Client: The target is a terminase from an unclassified Bradyrhizobium, possibly a single domain of it: MAAEKPIPLVTYRPETAPEPPPQLDVIGSELWHGIVGEWDIADRAGRALLEQACAAYSMAERLRRQIAVDGDLIETGNGVGMKLNPMIMAEISARSLVARLLGRLGVLDTEPKRGPGRPPKPGGW

The starting minibinder is: QLSKAEKIVMRAWVMEYMAKILKRVLEKGGEISKELKEQIGKISEAFFPDLTVEEFIEKLKELLKEQ

Folding the sequences together gives this model.
């Protein structure tokens, strides 16, 4: 029996909001939903940039989780002292890519946009 | 590579992340090894190109004191 389950009232996906591409995992899809819930991204180029940003975000979050398991500092093999886990540079690079792609989408900047604007959702900000 | 706005976002994030790591190094009583300093230097050059690695490390230490 398909139960009549209540739809959460706080979950909002307008009819025009694009669905996340199937290649995105749960982590990347979380960022996707957050962005399309606040910004109207209808153009193909914008969706391609958003997909790449969400994928880079997922990579960064996965790297953060692995660093928590393996440690951010690793003992040097032949020396006294510690070095950074190589995954730290990879995480920073992935987060830089996220910032670059979101910046190109215009969703990081609170100043007036130069190019085609992405309006906020109606009824808010 | 990165726009001005993108650099502002990343610089704040990098400062906080690297300060946490440096705190752990200092808590272990360890010296900053040559290899660690090199890695920190690459990060500093990417996000704080007007600082030497020594100046960047000093700023991280100052951030830790303000906690």
């Amino acid at each position: 029996m398909a139960a009549e389950k209540p739809i959460p009232l706080v979950t909002y996906r307008p009819e025009t909001a694009p669905e996340p591409p199937p290649q995105l995992d749960v982590i990347g899809s979380e960022l996707w939903h957050g962005i399309v819930g606040e910004w109207d991204i209808a153009d193909r180029a914008g969706r391609a940039l958003l997909e790449q940003a969400c994928a880079a975000y997922s990579m960064a979050e996965r790297l953060r989780r692995q660093i928590a398991v393996d440690g951010d500092l690793i003992e040097t093999g032949n020396g006294v002292g510690m070095k950074l886990n190589p995954m730290i540079m990879a995480e920073i690079s992935a987060r830089s890519l996220v910032a670059r792609l979101l910046g190109r989408l215009g969703v990081l900047d609170t100043e007036p946009k130069r190019g085609p604007g992405r309006p906020p959702k109606p009824g808010g900000w | 590579q990165l726009s001005k706005a993108e650099k502002i976002v990343m610089r704040a994030w990098v400062m906080e992340y690297m300060a946490k790591i440096l705190k752990r190094v200092l808590e272990k009583g360890g010296e900053i090894s040559k290899e660690l300093k090199e890695q920190i230097g690459k990060i500093s050059e990417a996000f704080f190109p007007d600082l030497t690695v020594e100046e960047f490390i000093e700023k991280l230490k100052e951030l830790l004191k303000e906690q």

Consultant: Every structure and binding outcome here is a computed prediction, with no experiment behind it.

Client: The first design makes the edit Q39M. The binder's Gln39 rests against the target's Lys83 and Leu84 and hydrogen-bonds to the Leu84 backbone. Predicted gain, loss or no change?

Consultant: A predicted loss. Methionine touches the same residues but cannot make that hydrogen bond, and the binder's Glu35 also loses its salt bridge to the target's Lys83. The combined loss of polar contacts is the likely cost.

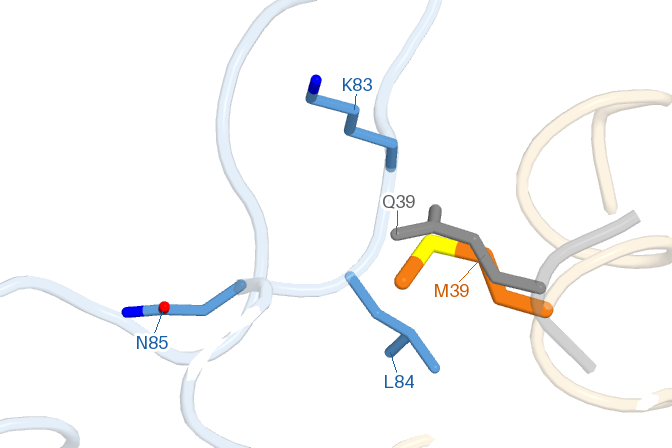
Q39M beside target Lys83 and Leu84, with the old side chain gray, the new one orange and target residues blue. Only one of the repeated predictions is pictured each time, with dashes for its possible hydrogen bonds; the description keeps to bonds found in a majority of the models.

Client: Next come M10L and R24K. Met10 lies against the target's Arg95, Ser96 and Ala99, while Arg24 packs and forms a salt bridge with its Asp72. Do they help predicted binding, hinder it, or neither?

Consultant: They hinder it. Lys24 keeps the salt bridge, but Leu10 reaches only Ser96, and the binder's Tyr17 and Glu35 lose contacts too. Branched leucine may cover this helix less well than long, flexible methionine, though neither edit is tested alone.

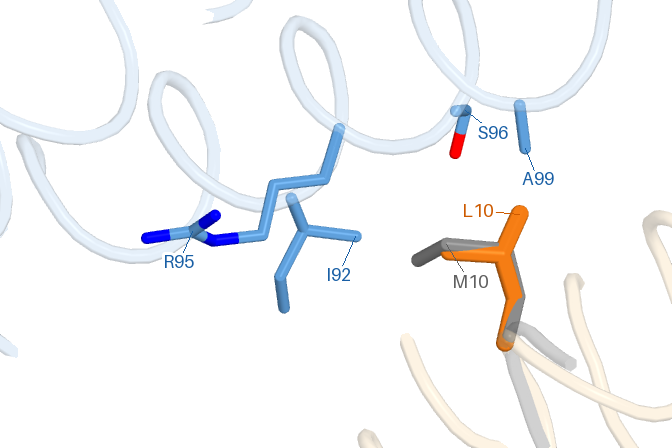
M10L with target Ile92, Arg95, Ser96 and Ala99.

Client: Take I21R, V25E, E35M and F47Q. On the target, Ile21 touches Asp72, Leu73 and Leu84, Val25 touches Leu73, Glu35 pairs with Lys83, and Phe47 meets Ile92. Do these edits reduce the modelled hold?

Consultant: Yes, greatly, and no reliable bound arrangement emerges. Making hydrophobic contact residues polar while removing a salt bridge probably strips away too much, but the blame cannot be divided.

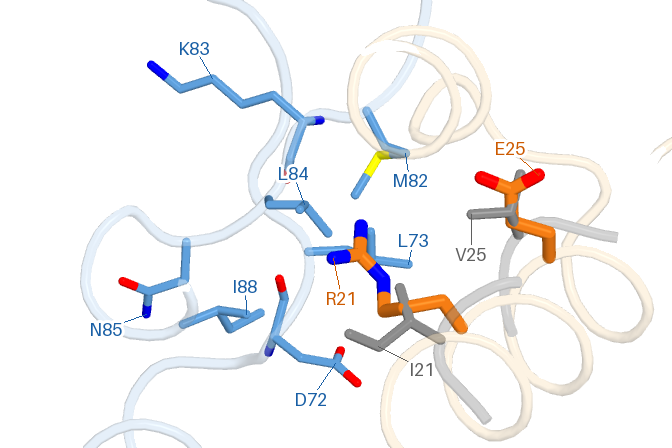
I21R and V25E laid onto the earlier pose, near target Asp72, Leu73 and Leu84.

Client: Is E6D with M18W a predicted upgrade or downgrade? Glu6 sits against the target's Ala99 and Arg100, and Met18 only grazes its Leu84.

Consultant: A large downgrade, with no trustworthy placement of the binder. Aspartate has less reach, and tryptophan may be too bulky for position 18, but there are no contacts to confirm either idea.

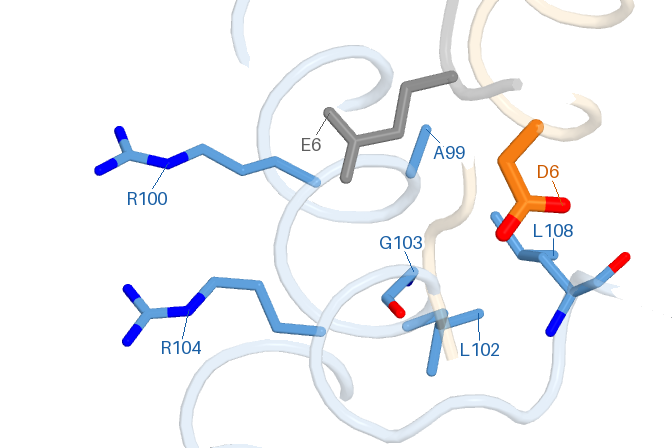
E6D laid onto the earlier pose, near target Ala99, Arg100 and Leu108.

Client: Now L2V, V14E, I21L and Q39M. Leu2 brushes the target's Ser96 and Arg100, Val14 brushes its Ile92, and Ile21 and Gln39 share its Leu84. Gain, loss or no change in the prediction?

Consultant: A large loss, again without a dependable complex. Q39M is already unfavorable alone, and Glu14 may add to the damage by putting a charge beside hydrophobic Ile92.

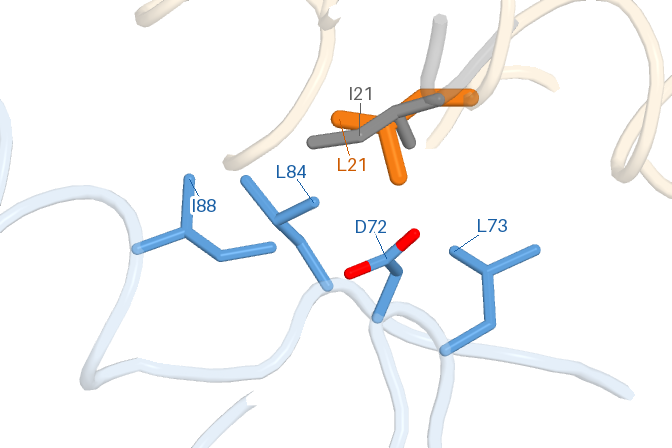
I21L near target Asp72, Leu73, Leu84 and Ile88.

Client: What is your verdict on I43D? Ile43, in the binder's second helix, packs against the target's Met89 and Ile92.

Consultant: A major hindrance to predicted binding, leaving no convincing docked structure. This edit stands alone, so the position clearly matters. Aspartate would probably have to shed water against a greasy patch with no charged partner in return.

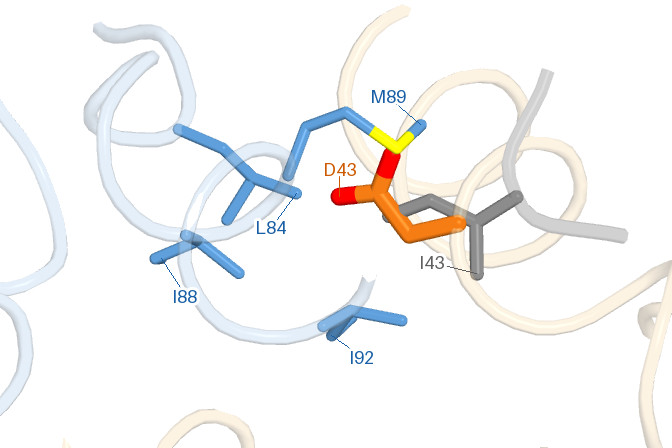
I43D near target Leu84, Ile88, Met89 and Ile92.

Client: Does W13F weaken the modelled hold? Trp13, in the first helix, leans on the target's Glu91 and Arg95.

Consultant: No, the predicted hold becomes much firmer, and this design is now the parent sequence. Phe13 keeps only the Arg95 contact. The smaller ring may settle more easily against the target's helix, but the contacts alone do not explain the gain.

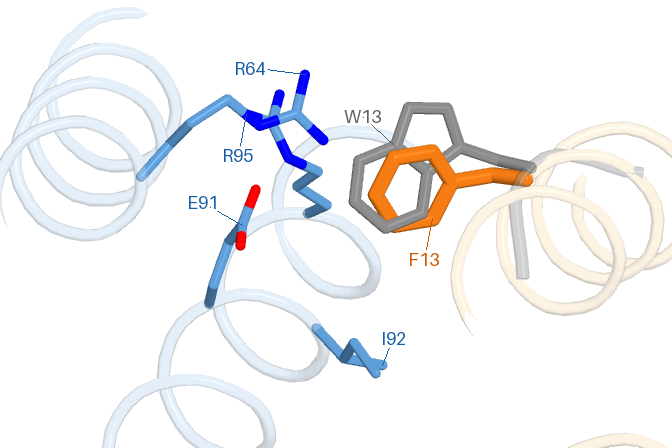
W13F with target Glu91, Ile92 and Arg95.

Client: Consider K4E, K42E, A46K and L64I. Lys42 skims the target's Met89, and the others have no lasting contact. Upgrade or downgrade, as computed?

Consultant: An upgrade, and all four edits pass into the parent sequence. Glu42 still skims Met89, and Lys46 just reaches the target's Ser93. The clearer change is at the binder's unedited Glu6, which gains a hydrogen bond to target Ser96 and a salt bridge to Arg100, while some nearby packing disappears. The benefit may be indirect, and no single edit can claim it.

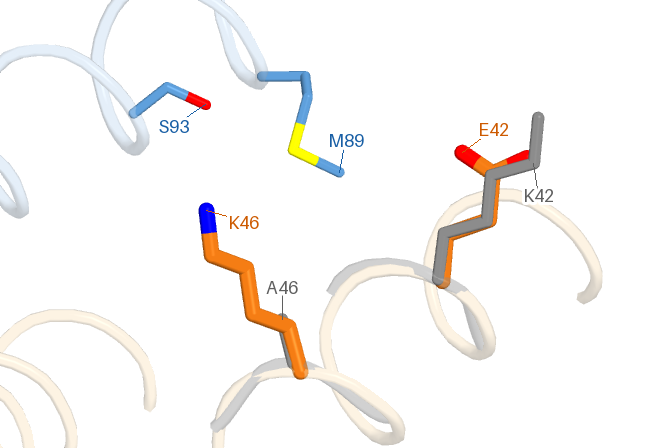
K42E and A46K near target Met89 and Ser93.

Client: Then F13V, S33I, Q39W and F47T. On the target, Phe13 contacts Arg95, Phe47 contacts Ile92 and Ser96, and Ser33 and Gln39 hydrogen-bond to the backbones of Met82 and Leu84 respectively. Predicted gain, loss or no change?

Consultant: A heavy predicted loss, with the binder docking differently. Val13 and Thr47 make no stable contact, Ile33 only grazes Leu84, and Trp39 lands on the target's Met89 and Ile92. Losing the aromatic rings and backbone bonds together probably removes what fixes the orientation.

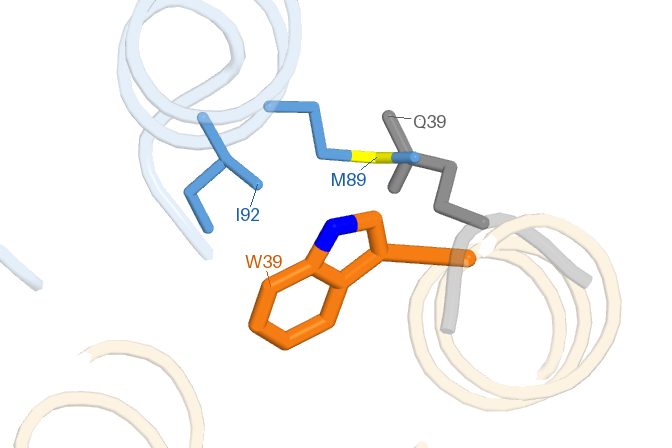
Q39W near target Met89 and Ile92, with the old binder laid onto the new pose.

Client: Would E6Q with I43P help or hinder in the model? Glu6 bonds to the target's Ser96 and Arg100, and Ile43 now rests on its Met89.

Consultant: They hinder it badly. Neutral Gln6 gives up both bonds, turning to the target's Ala99 backbone and Leu108. Pro43 still touches Met89, but proline may distort the second helix, and the binder's Ser33 loses its backbone bond. Either edit could be responsible.

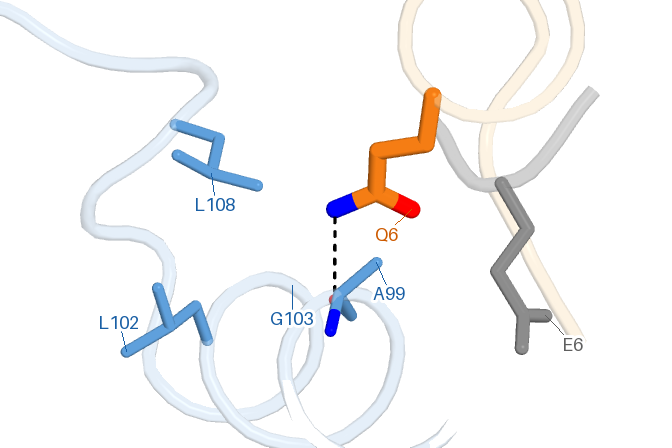
E6Q near target Ala99 and Leu108, with the old binder laid onto the new pose.

Client: Do A12P and I40L loosen the predicted hold? Neither Ala12 nor Ile40 consistently touches the target.

Consultant: No, it becomes firmer, and both edits join the parent sequence. The new residues also stay off the target. The binder's Glu35 gains a hydrogen bond to the target's Gly77 backbone, while binder Leu36 and Gln39 slip off Lys83. A subtle reshaping of the binder is possible, but proline usually strains a helix, and the cause remains unclear.

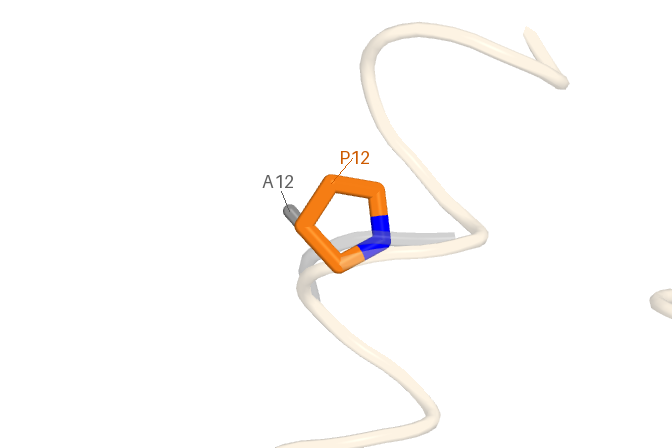
A12P, with no target residue close enough to be drawn.

Client: How about Y17L, R24K, L36I and Q39R? Tyr17 touches the target's Ile88, Glu91 and Ile92 and hydrogen-bonds to Glu91. Arg24 pairs with target Asp72, and Leu36 and Gln39 meet target Leu84. A computed upgrade or downgrade?

Consultant: Neither; a sideways move, so the parent sequence stays. Leu17 keeps only Ile92, Lys24 retains the salt bridge, Ile36 moves to target Lys83, and Arg39 lies on Leu84 and Met89 without the backbone bond. New packing by the binder's Met18, Ile21 and Ile43 may compensate, so the hydrogen bonds from positions 17 and 39 seem dispensable in this combination.

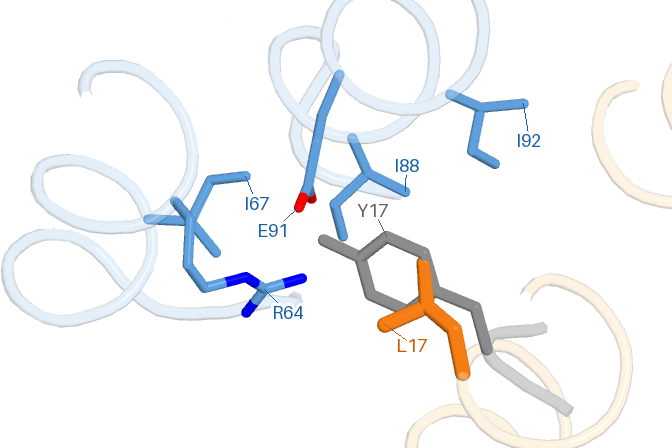
Y17L with target Ile88, Glu91 and Ile92.

Client: Next are E6Q, V14T, R24K and L36A. On the target, Glu6 engages Ser96 and Arg100, Val14 grazes Ile92, Arg24 pairs with Asp72, and Leu36 covers Leu84. Gain, loss or no change in predicted binding?

Consultant: A large loss, and the binder shifts. Lys24 keeps its salt bridge, but Gln6 and Ala36 barely reach the target, Thr14 loses touch, and the binder's Met10 leaves its patch. New contacts with target Tyr57 and Glu61 do not make up for it. Both designs with E6Q fare badly, which suggests the charge matters, though that edit never comes alone.

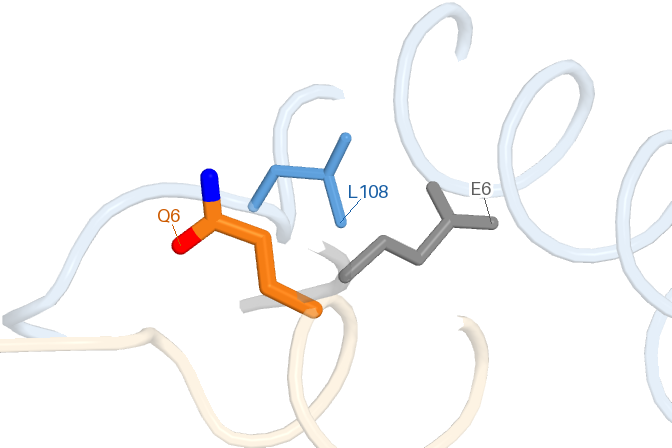
E6Q near target Leu108, with the old binder laid onto the new pose.

Client: Your verdict on Q1S? Gln1, at the binder's tip, has no persistent target contact.

Consultant: Neither a help nor a hindrance in the prediction, so it is not kept. Residue 1 now hydrogen-bonds through its backbone to the target's Arg100, but a bond at a flexible, exposed end is probably worth little.

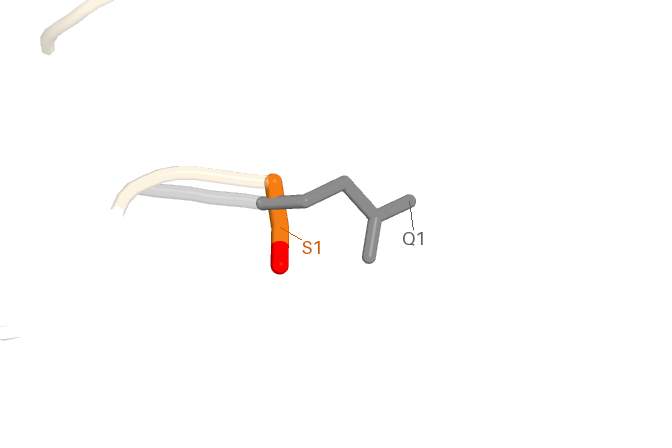
Q1S, with no target residue close enough to be drawn.

Client: Do E6D and E35R reduce the modelled hold? Glu6 bonds to the target's Ser96 and Arg100. Glu35 touches its Thr76, hydrogen-bonds to the Gly77 backbone and pairs with Lys83.

Consultant: Yes, the predicted hold is reduced. The shorter Asp6 keeps the Arg100 salt bridge but loses Ser96. Arg35 merely lies against Lys83, positive charge beside positive charge. Both changes plausibly contribute.

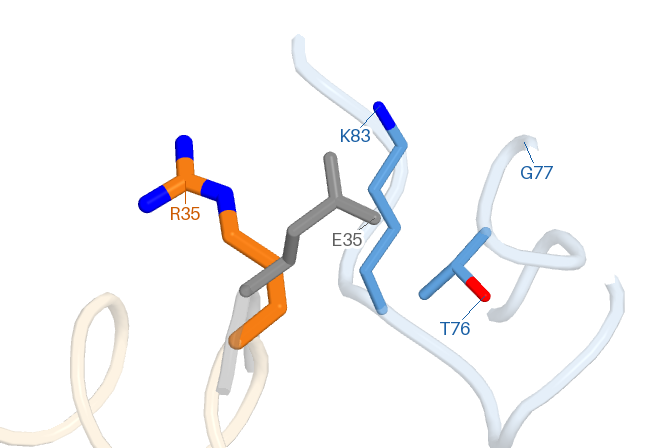
E35R with target Thr76, Gly77 and Lys83.

Client: And V14I with Q39D? Val14 brushes the target's Ile92, and Gln39 touches its Leu84 and bonds to that backbone. A predicted upgrade or downgrade?

Consultant: Neither, and the parent sequence stands. Ile14 packs more fully on Ile92, and Asp39 preserves the backbone bond, as methionine could not. Contacts lost by the binder's Tyr17, Val25 and Glu35 may cancel any benefit.

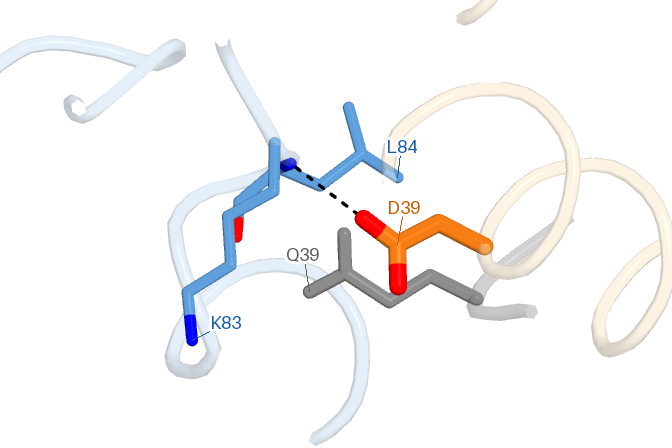
Q39D with target Lys83 and Leu84.

Client: Which design is best overall?

Consultant: The one carrying K4E, A12P, W13F, I40L, K42E, A46K and L64I. It is predicted to bind far better than the start, with a confidently modelled interface: QLSEAEKIVMRPFVMEYMAKILKRVLEKGGEISKELKEQLGEISEKFFPDLTVEEFIEKLKELIKEQ

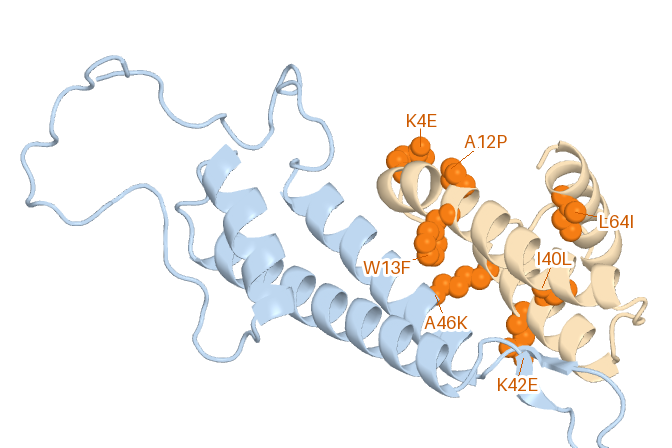
The final complex, with the target pale blue, the binder pale orange and side chains that differ from the start as orange spheres.

Client: What does this target want from a binder?

Consultant: The predictions favor a hydrophobic center with polar anchors around it. Binder Met10, Tyr17, Ile43 and Phe47 cover the target helix running from Ile88 to Ser96, while Ile21, Val25 and Leu36 cover target Leu73 and Leu84. At position 13, phenylalanine against target Arg95 is much preferred to tryptophan.

Around that center, they favor glutamate at binder positions 6 and 35, facing target Arg100 and Lys83, and arginine or lysine at 24, facing Asp72. Ser33 and a hydrogen-bond acceptor at 39 suit the exposed backbone of the target's strand, although position 39 allows some variation.

They disfavor aspartate at 43 and methionine at 39, each tested alone. With less certainty, since those edits come in groups, they also argue against making the other hydrophobic contacts polar, shrinking Phe13 or Phe47 to small side chains, and shortening, neutralizing or reversing the anchoring glutamates.